# Nanobody variants against an ABM domain-containing protein

The target is an ABM domain-containing protein from Actinomycetes.

Target sequence: MSEVIVVATISPKPGEEQAVRDAVLKAIPQVHDEPGCGKYALHEATGDSTDLVMIERWESTEALATHGSAPALTELGKAIGGLLAGPLDVRTFTAVPAGQDDKGAI

Starting nanobody, numbered sequentially along the chain: EVQLVESGGGLVQPGGSLTLSCAASGFTFSEYLMAWYRQAPGKKRELVAFINPEGIKIYMDSVKGRFTISRDNAKNSVYLQMNSLRAEDTAVYYCAALKEGSTEFSWGQGTLVTVSS

Backbone model:
């Protein structure tokens, strides 16, 4: 299985937190309709940080690349252009499933 | 017709650096996602990195921090700066292009990178 897990950290500029959050939330339903999207789930930091984290599962790196060229990401990029403190921090992983299915894999 | 021509491959020592270039023609370059893939002997072709029209970059974790993808829309070119090269980076590197809404890449012919002392 060539599924890929993505952890993307989105860091808004001070004062832009709500605008960034709202734009990301708007993109989610469209991303869920994209081919090969297994998970696309937004998270907030639990402390003082205003970082957002998207945790994603794509059925293949090709599905991830298709997402990269899809309208939802284009619209999101335009909406948040200039509102981020730095570029997106994107990391990729391969799952190591273990234990119970509902606990050992996302 | 989409045409992609890679250059910049060669023999380099471990720890060294190379810059790969890909010249594109036959399409509206600024509207395409551009990617680098590689294929090592006896292995499947694998994604290295991509950069979309909006400038969002994704790197596979094996190369993140060592490789940098970039694009120059005025020159219809995409680049891969490869630093801190390792033996396991030895592969044929392919430039690839993906139109928005498409699931099929167009491919270049590849350029060989060999990392060896």
């Amino acid at each position: 299985m060539s599924e890929v897990i993505v952890v993307a950290t989105i860091s808004p500029k001070p004062g832009e937190e709500q605008a960034v959050r709202d734009a990301v939330l708007k993109a989610i339903p469209q991303v869920h309709d994209e081919p090969g999207c297994g998970k696309y789930a937004l998270h907030e930091a639990t402390g003082d940080s205003t970082d957002l984290v998207m945790i994603e599962r794509w059925e293949s790196t090709e599905a991830l690349a298709t997402h990269g060229s899809a309208p939802a990401l284009t619209e999101l990029g335009k909406a948040i252009g200039g509102l981020l403190a730095g570029p997106l921090d994107v990391r990729t992983f391969t799952a190591v499933p273990a234990g119970q299915d509902d606990k050992g894999a996302i | 017709e989409v045409q992609l021509v890679e250059s910049g491959g060669g023999l380099v020592q471990p720890g060294g650096s190379l810059t790969l270039s890909c010249a594109a023609s036959g399409f509206t370059f600024s509207e395409y996602l551009m990617a680098w893939y590689r294929q090592a002997p006896g292995k499947k072709r694998e994604l290295v990195a991509f950069i979309n029209p909006e400038g969002i970059k994704i790197y596979m974790d094996s190369v993140k921090g060592r490789f940098t993808i970039s694009r120059d829309n005025a020159k219809n070119s995409v680049y891969l700066q490869m630093n801190s090269l390792r033996a396991e980076d030895t592969a044929v590197y392919y430039c690839a292009a993906l139109k928005e809404g498409s699931t099929e890449f167009s491919w270049g012919q590849g350029t060989l990178v060999t990392v060896s002392s």

All structures and outcomes described here are computational predictions, and none has been confirmed by experiment.

## L33Y

The edit L33Y, in CDR1, makes the modelled interaction much weaker than that of the starting design, which remains the current lead. The original leucine rests against target G68 and S69, in a helix. With tyrosine there, the nanobody cannot be placed reliably on the target, so its new contacts are unknown. Because glycine has no side chain, the binder lies close to the target backbone here, and a phenol ring may simply not fit.

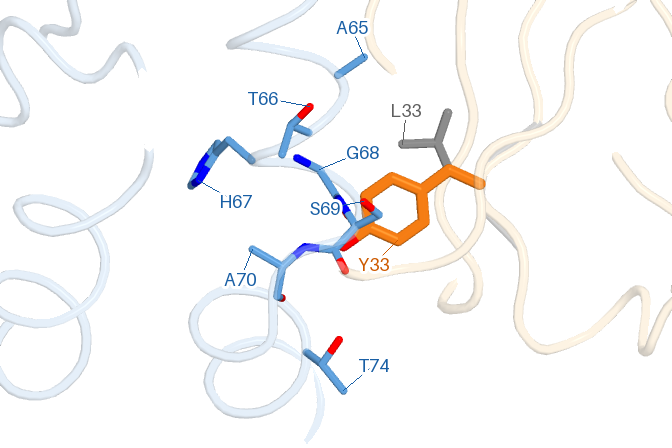
L33Y laid onto the earlier design's pose near target G68 and S69, with the old side chain in gray, the new one in orange and target residues in blue. The close-ups each come from a single predicted structure, whose polar contacts are dashed; the discussion ignores those that don't recur across predictions.

## F50L

Predicted affinity decreases with F50L, in CDR2. The phenylalanine spans target L64, A65 and G68, whereas leucine reaches only A65. Both side chains are hydrophobic, so the difference is probably one of shape: a broad, flat ring can cover the shallow surface left by alanine and glycine more fully than a smaller, branched group.

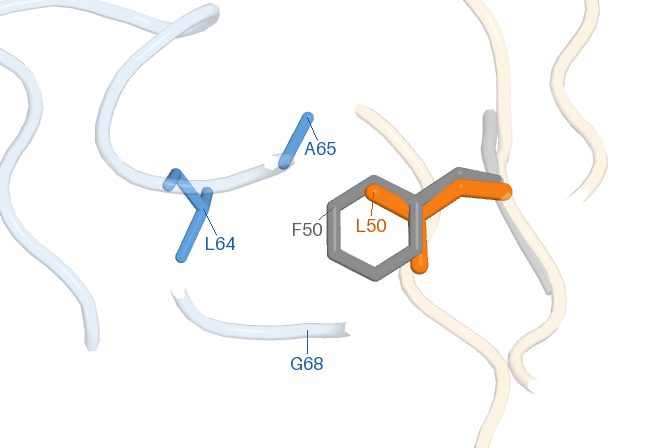
F50L beside target L64, A65 and G68.

## T103L

The CDR3 mutant T103L is expected to be a much weaker binder than the current lead. The threonine only grazes target T66, yet its replacement leaves no dependable model of the complex. Leucine removes a hydroxyl and a β-branch, which might alter the loop, but so marginal a contact does not explain the size of the loss.

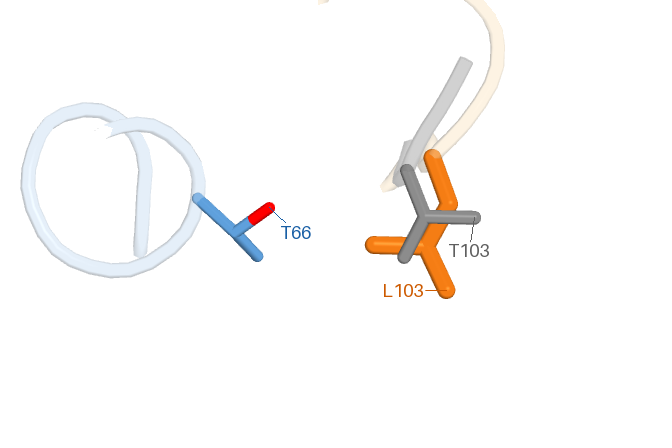
T103L superimposed on the earlier design's pose, next to target T66.

## N52Y

With N52Y, in CDR2, predicted binding is much weaker. The asparagine forms a hydrogen bond to the backbone of target G68, while the tyrosine mutant has no well-defined binding mode. Such a bond depends on distance and direction, and a long, rigid aromatic side chain is unlikely to reproduce it from the space occupied by a short amide.

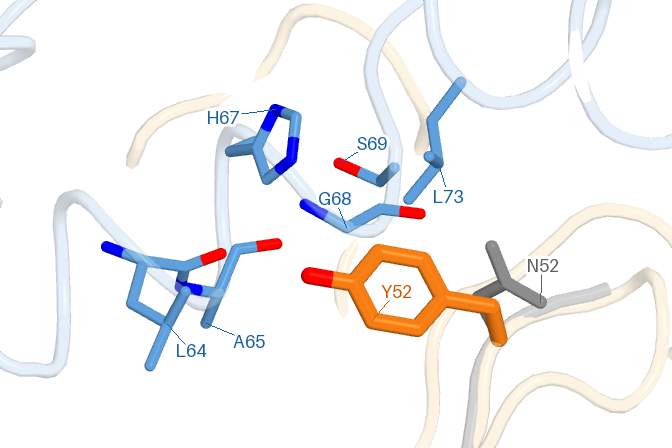
N52Y laid onto the earlier design's pose, among target residues including G68, S69 and L73.

## E54V

E54V, also in CDR2, gives a better predicted binder and becomes the current lead. The glutamate lies against target T74 and K78, without forming a salt bridge to the lysine. Valine keeps these neighbours and adds target G77; elsewhere, binder G101 gains a backbone-to-backbone hydrogen bond with target S69. A compact hydrophobic group plausibly fits the hollow beside the helical glycine, and it avoids the cost of partly shielding a carboxylate from water.

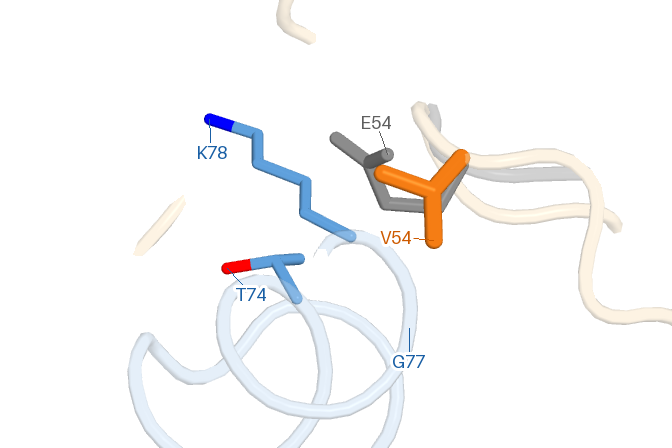
E54V against target T74, G77 and K78.

## I56T

Made on the lead that now carries E54V, the CDR2 edit I56T causes a large decrease in predicted affinity. Isoleucine joins a hydrophobic patch formed by target L73 and L88, but threonine holds no consistent contact with the target. Its neighbours are affected too: binder V54 loses target K78, and binder I58 loses target L64. Threonine retains the β-branch, so the missing length and nonpolar surface are the likely cause.

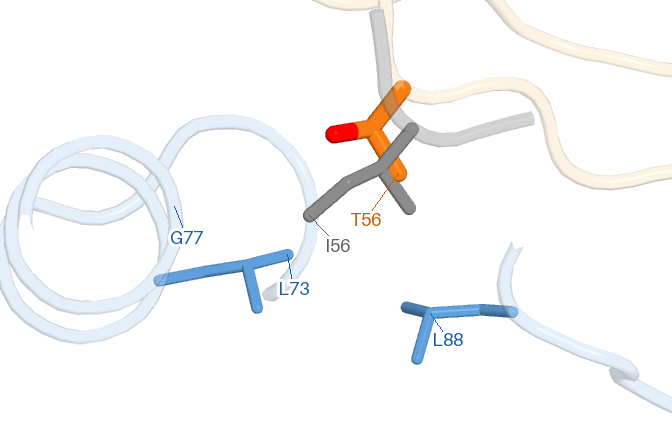
I56T with target L73, G77 and L88.

## S102Y

Predicted binding is essentially unchanged by S102Y, in CDR3, and the edit is not carried forward. Serine and tyrosine alike only brush target T66 and S69. The backbone hydrogen bond between binder G101 and target S69 disappears without evident cost. Position 102 appears peripheral, with room for a ring but little for it to engage.

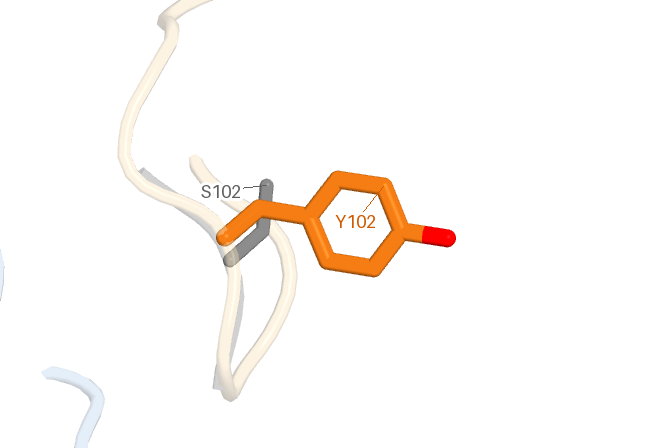
S102Y, with no target residue close enough to be drawn.

## L33T

The modelled interaction gets much weaker with L33T. In place of leucine's nonpolar contact with target G68 and S69, threonine forms hydrogen bonds to their backbone and stays packed against S69 alone. Binder L98 picks up target T66, while binder I56 parts from target L88. The new bonds apparently do not repay the lost hydrophobic cover, perhaps because polar groups must give up bonds to water in order to make them.

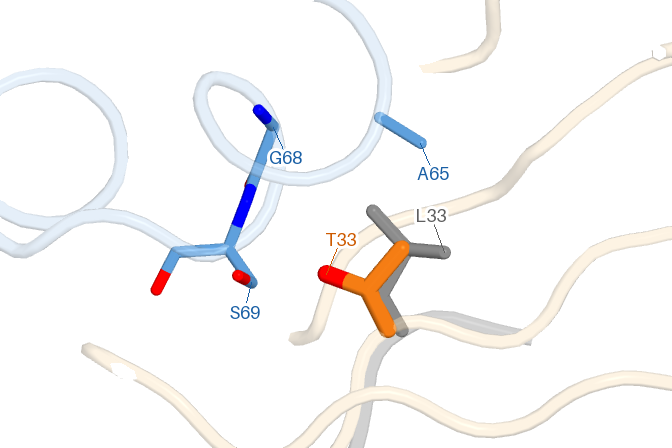
L33T beside target A65, G68 and S69.

## I58N

The CDR2 mutant I58N is a far poorer predicted binder than the current lead. Isoleucine bridges target L64, in a helix, and V90, in a strand; asparagine merely skims these residues and T92. The adjoining framework also loosens, as binder M60 loses its packing with target T92 and binder K64 with target R91. A polar amide is probably a poor partner for the aliphatic side chains that line this site.

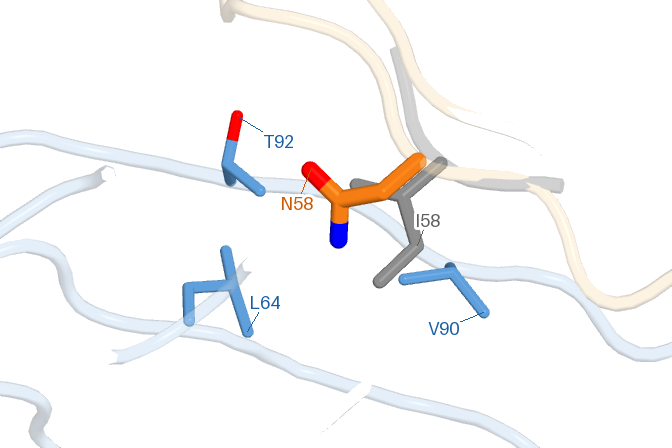
I58N near target L64, V90 and T92.

## L33F

Predicted affinity decreases sharply with L33F. Leucine's fit against target G68 and S69 gives way to a complex whose arrangement is uncertain. Since phenylalanine fares like tyrosine, ring bulk is a likelier problem than the tyrosine hydroxyl. Together with the threonine result, this suggests that the position needs a nonpolar side chain of intermediate size.

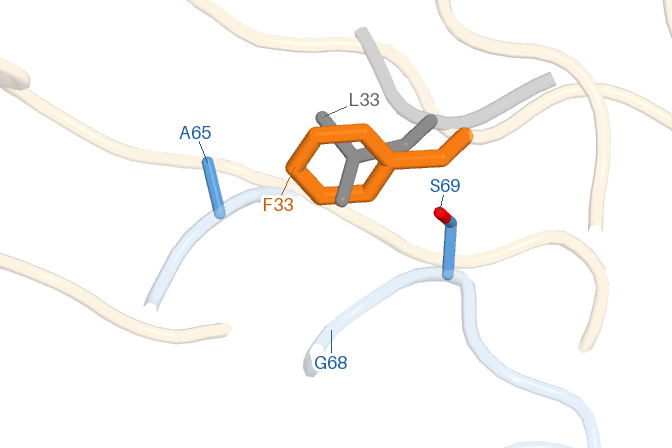
L33F with target A65, G68 and S69.

## I58F

I58F makes predicted binding weaker. The ring retains isoleucine's contacts with target L64 and V90 and extends to T92. Around it, binder M60 shifts from target T92 to T61, and binder D61 gains a hydrogen bond to the backbone of target T92. However, binder I56 loses target L88, and binder G101 loses its bond to target S69. The larger side chain seems to be accommodated only by disturbing its surroundings.

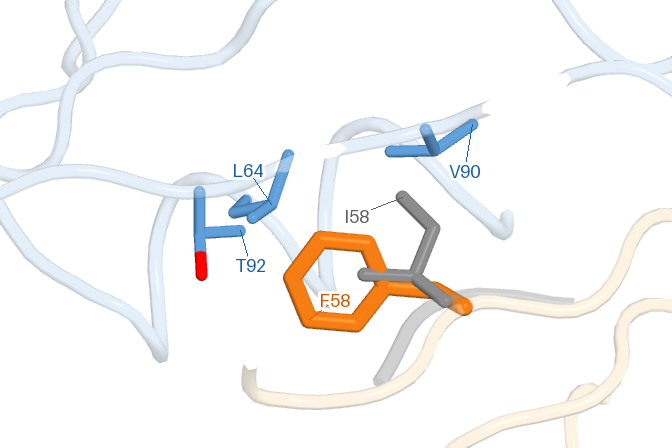
I58F among target L64, V90 and T92.

## N52L

The mutant N52L is expected to be a much weaker binder. Leucine touches target G68 and L73 but cannot make asparagine's hydrogen bond to the G68 backbone. Packing is also lost along CDR2, between binder F50 and target G68, binder V54 and target K78, and binder I56 and target L73. Leucine and asparagine have similar outlines, which suggests that the amide's bond helps to seat the whole loop.

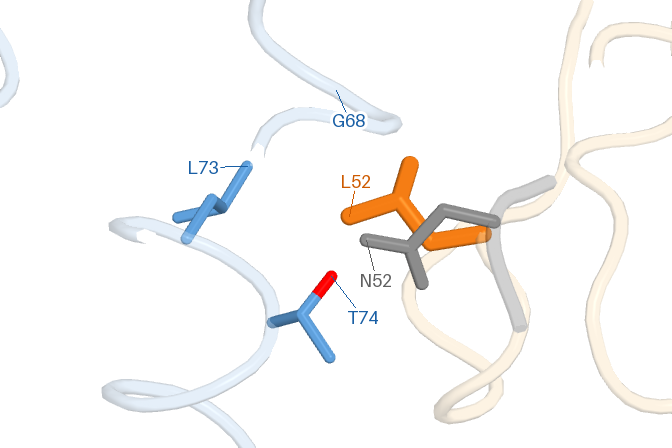
N52L beside target G68, L73 and T74.

## I58V

With I58V the modelled interaction gets stronger, and this edit joins E54V in the current lead. Valine, one carbon smaller than isoleucine, keeps the contact with target V90 and gives up that with L64. The contacts alone do not explain the gain. One reading, consistent with the asparagine and phenylalanine mutants, is that the site is hydrophobic but tight, so a smaller nonpolar group lets the surfaces meet with less strain.

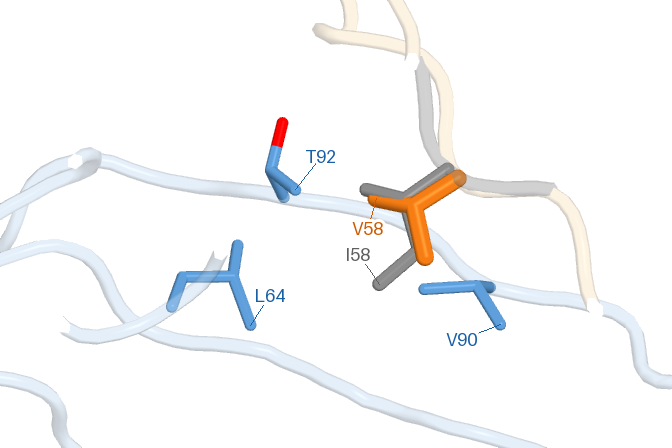
I58V near target L64, V90 and T92.

## F50R

F50R yields a far poorer predicted binder than the updated lead. Where phenylalanine covers target L64, A65 and G68, the arginine mutant has no trustworthy placement. This patch offers no acidic partner, so burying a positive charge against it is probably costly. As with F50L, the result points to a preference for a broad, nonpolar ring.

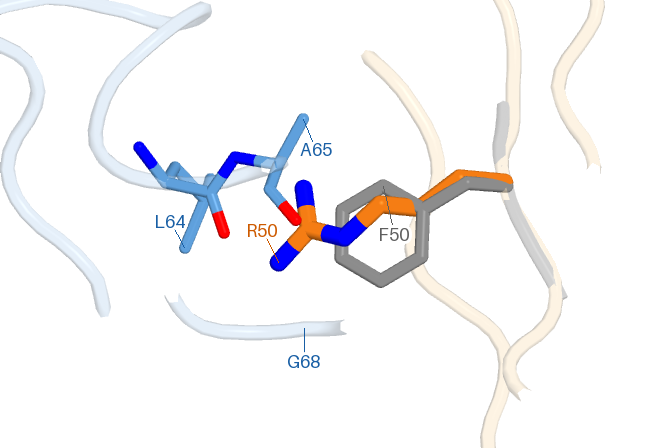
F50R superimposed on the earlier design's pose, with target L64, A65 and G68.

## N52Q

Predicted binding becomes much weaker with N52Q. Glutamine still forms a hydrogen bond to the backbone of target G68, and binder D61 gains packing against target T92. However, binder V54 separates from target T74, and binder I56 from target L73. The extra methylene may preserve the bond only by holding the loop farther away. Taken with the tyrosine and leucine mutants, this implies that both the amide and its short reach matter.

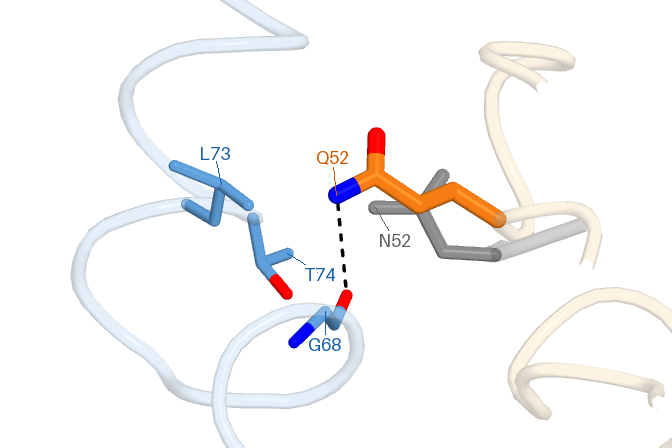
N52Q with target G68, L73 and T74.

## T103K

T103K leaves predicted affinity about the same, and the lead keeps its threonine. Lysine exchanges a glancing contact with target T66 for packing against target P35, to no net advantage. Threonine is therefore not indispensable here. The contrast with T103L could mean that this edge position prefers polar side chains, although the two edits are made on different leads.

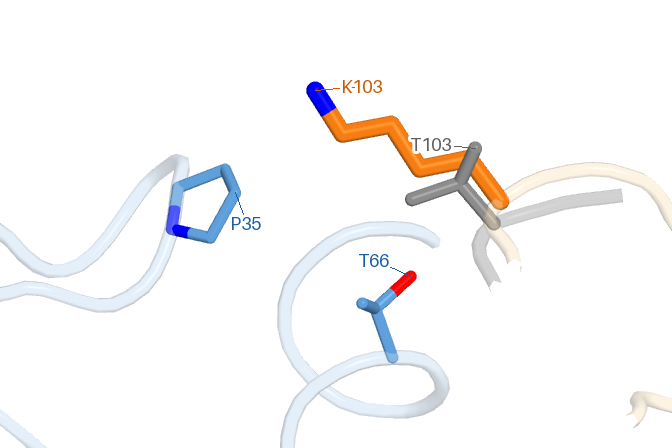
T103K near target P35 and T66.

## K57W

The CDR2 edit K57W weakens the modelled interaction. Lysine scarcely reaches target V90, whereas tryptophan lies against target P87. Aromatic rings often pair well with proline, so the contacts do not account for the decline. The indole may remain largely exposed to water, where a flexible, charged side chain is more comfortable.

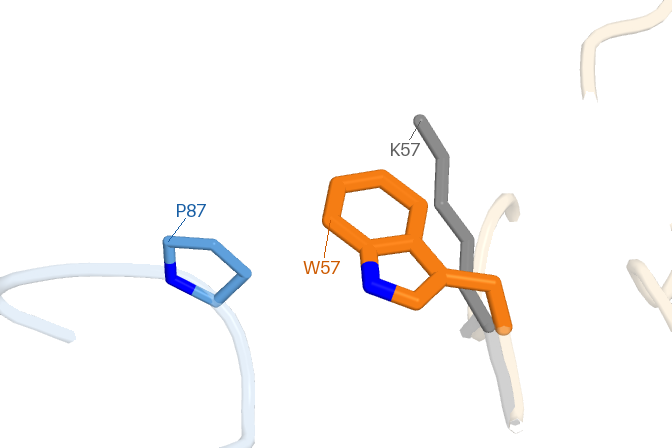
K57W beside target P87.

## P53V

The CDR2 mutant P53V is neither a better nor a poorer predicted binder, and is not retained. Proline makes only faint contact with target T74, and valine settles more firmly against it. The loop thus seems not to depend on proline's rigidity, but a little more nonpolar contact brings no clear benefit.

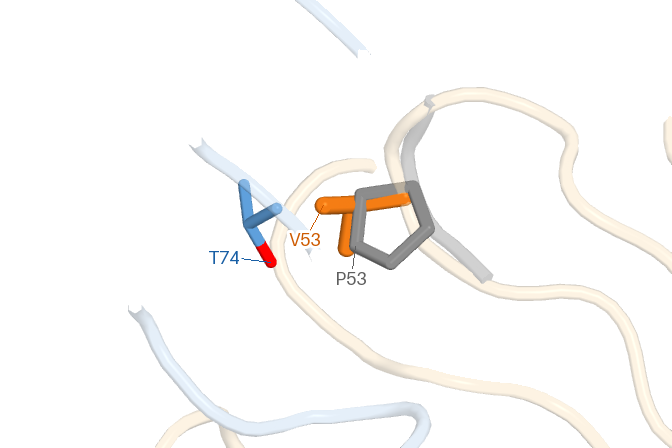
P53V next to target T74.

## P53Q

Predicted affinity increases with P53Q, which is added to the current lead. Whereas proline hardly meets target T74, glutamine lies against both T74 and S69 and forms a hydrogen bond to the S69 backbone. Valine also reaches target T74 without benefit, so the gain most plausibly comes from engaging S69, for which glutamine has the length and the polar tip.

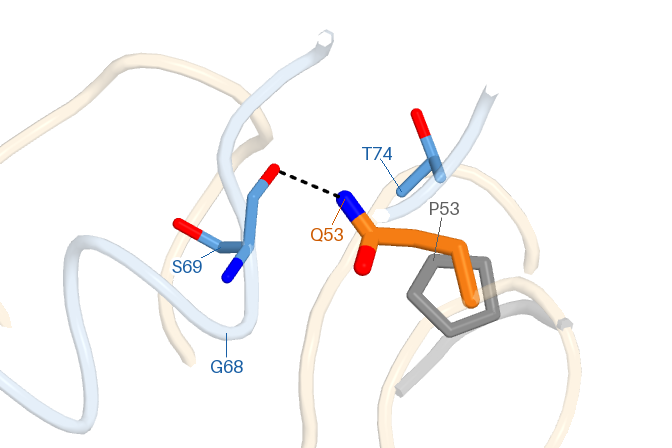
P53Q with target G68, S69 and T74.

## P53Q+E54V+I58V

The best design of the series is P53Q+E54V+I58V, which is expected to be a much stronger binder than the starting nanobody and has a confidently modelled interface. All three edits lie in CDR2, and each strengthens predicted binding when added to the lead before it.

Final sequence: EVQLVESGGGLVQPGGSLTLSCAASGFTFSEYLMAWYRQAPGKKRELVAFINQVGIKVYMDSVKGRFTISRDNAKNSVYLQMNSLRAEDTAVYYCAALKEGSTEFSWGQGTLVTVSS

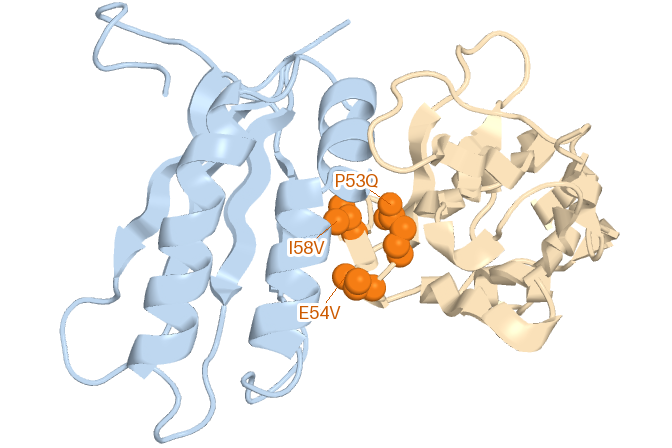
The whole final complex, with the target in pale blue, the binder in pale orange and the side chains changed by P53Q+E54V+I58V as orange spheres.

## What the predictions favor

The predictions favor a binder whose CDR2, supported by CDR1, fits closely against the target's helical surface from L64 to K78. Over target G68 and its neighbours, they prefer a medium aliphatic side chain at binder position 33 (leucine) and a flat aromatic one at 50 (phenylalanine). Further along, they favor a compact valine at 54 beside target G77, an isoleucine at 56 long enough to reach target L73 and L88, and a small, nonpolar valine at 58 against target V90. The preferred polar groups in this region are amides that meet the target backbone at a suitable distance: a short asparagine at 52 for G68, and a longer glutamine at 53 for S69.

The framework extends the interface onto the target's strand, where binder D61 and K64 form salt bridges with target R91 and D89, respectively, and binder M60 covers target T92. Binder L47 meets target T61, while L98, E100 and F105 of CDR3 rest on target S69, P71 and A65. None of these binder positions is varied, so the case for keeping them rests on the modelled contacts alone. The edits at 102 and 103 offer no predicted gain.

The predictions disfavor aromatic rings at binder positions 33, 52 and 58, small polar residues in place of the hydrophobic ones at 33, 56 and 58, and leucine or arginine at 50. They also argue against even closely related replacements for binder N52, and against tryptophan at 57 or leucine at 103. On this surface, an added contact appears to help only when the side chain's size and polarity leave the surrounding fit intact.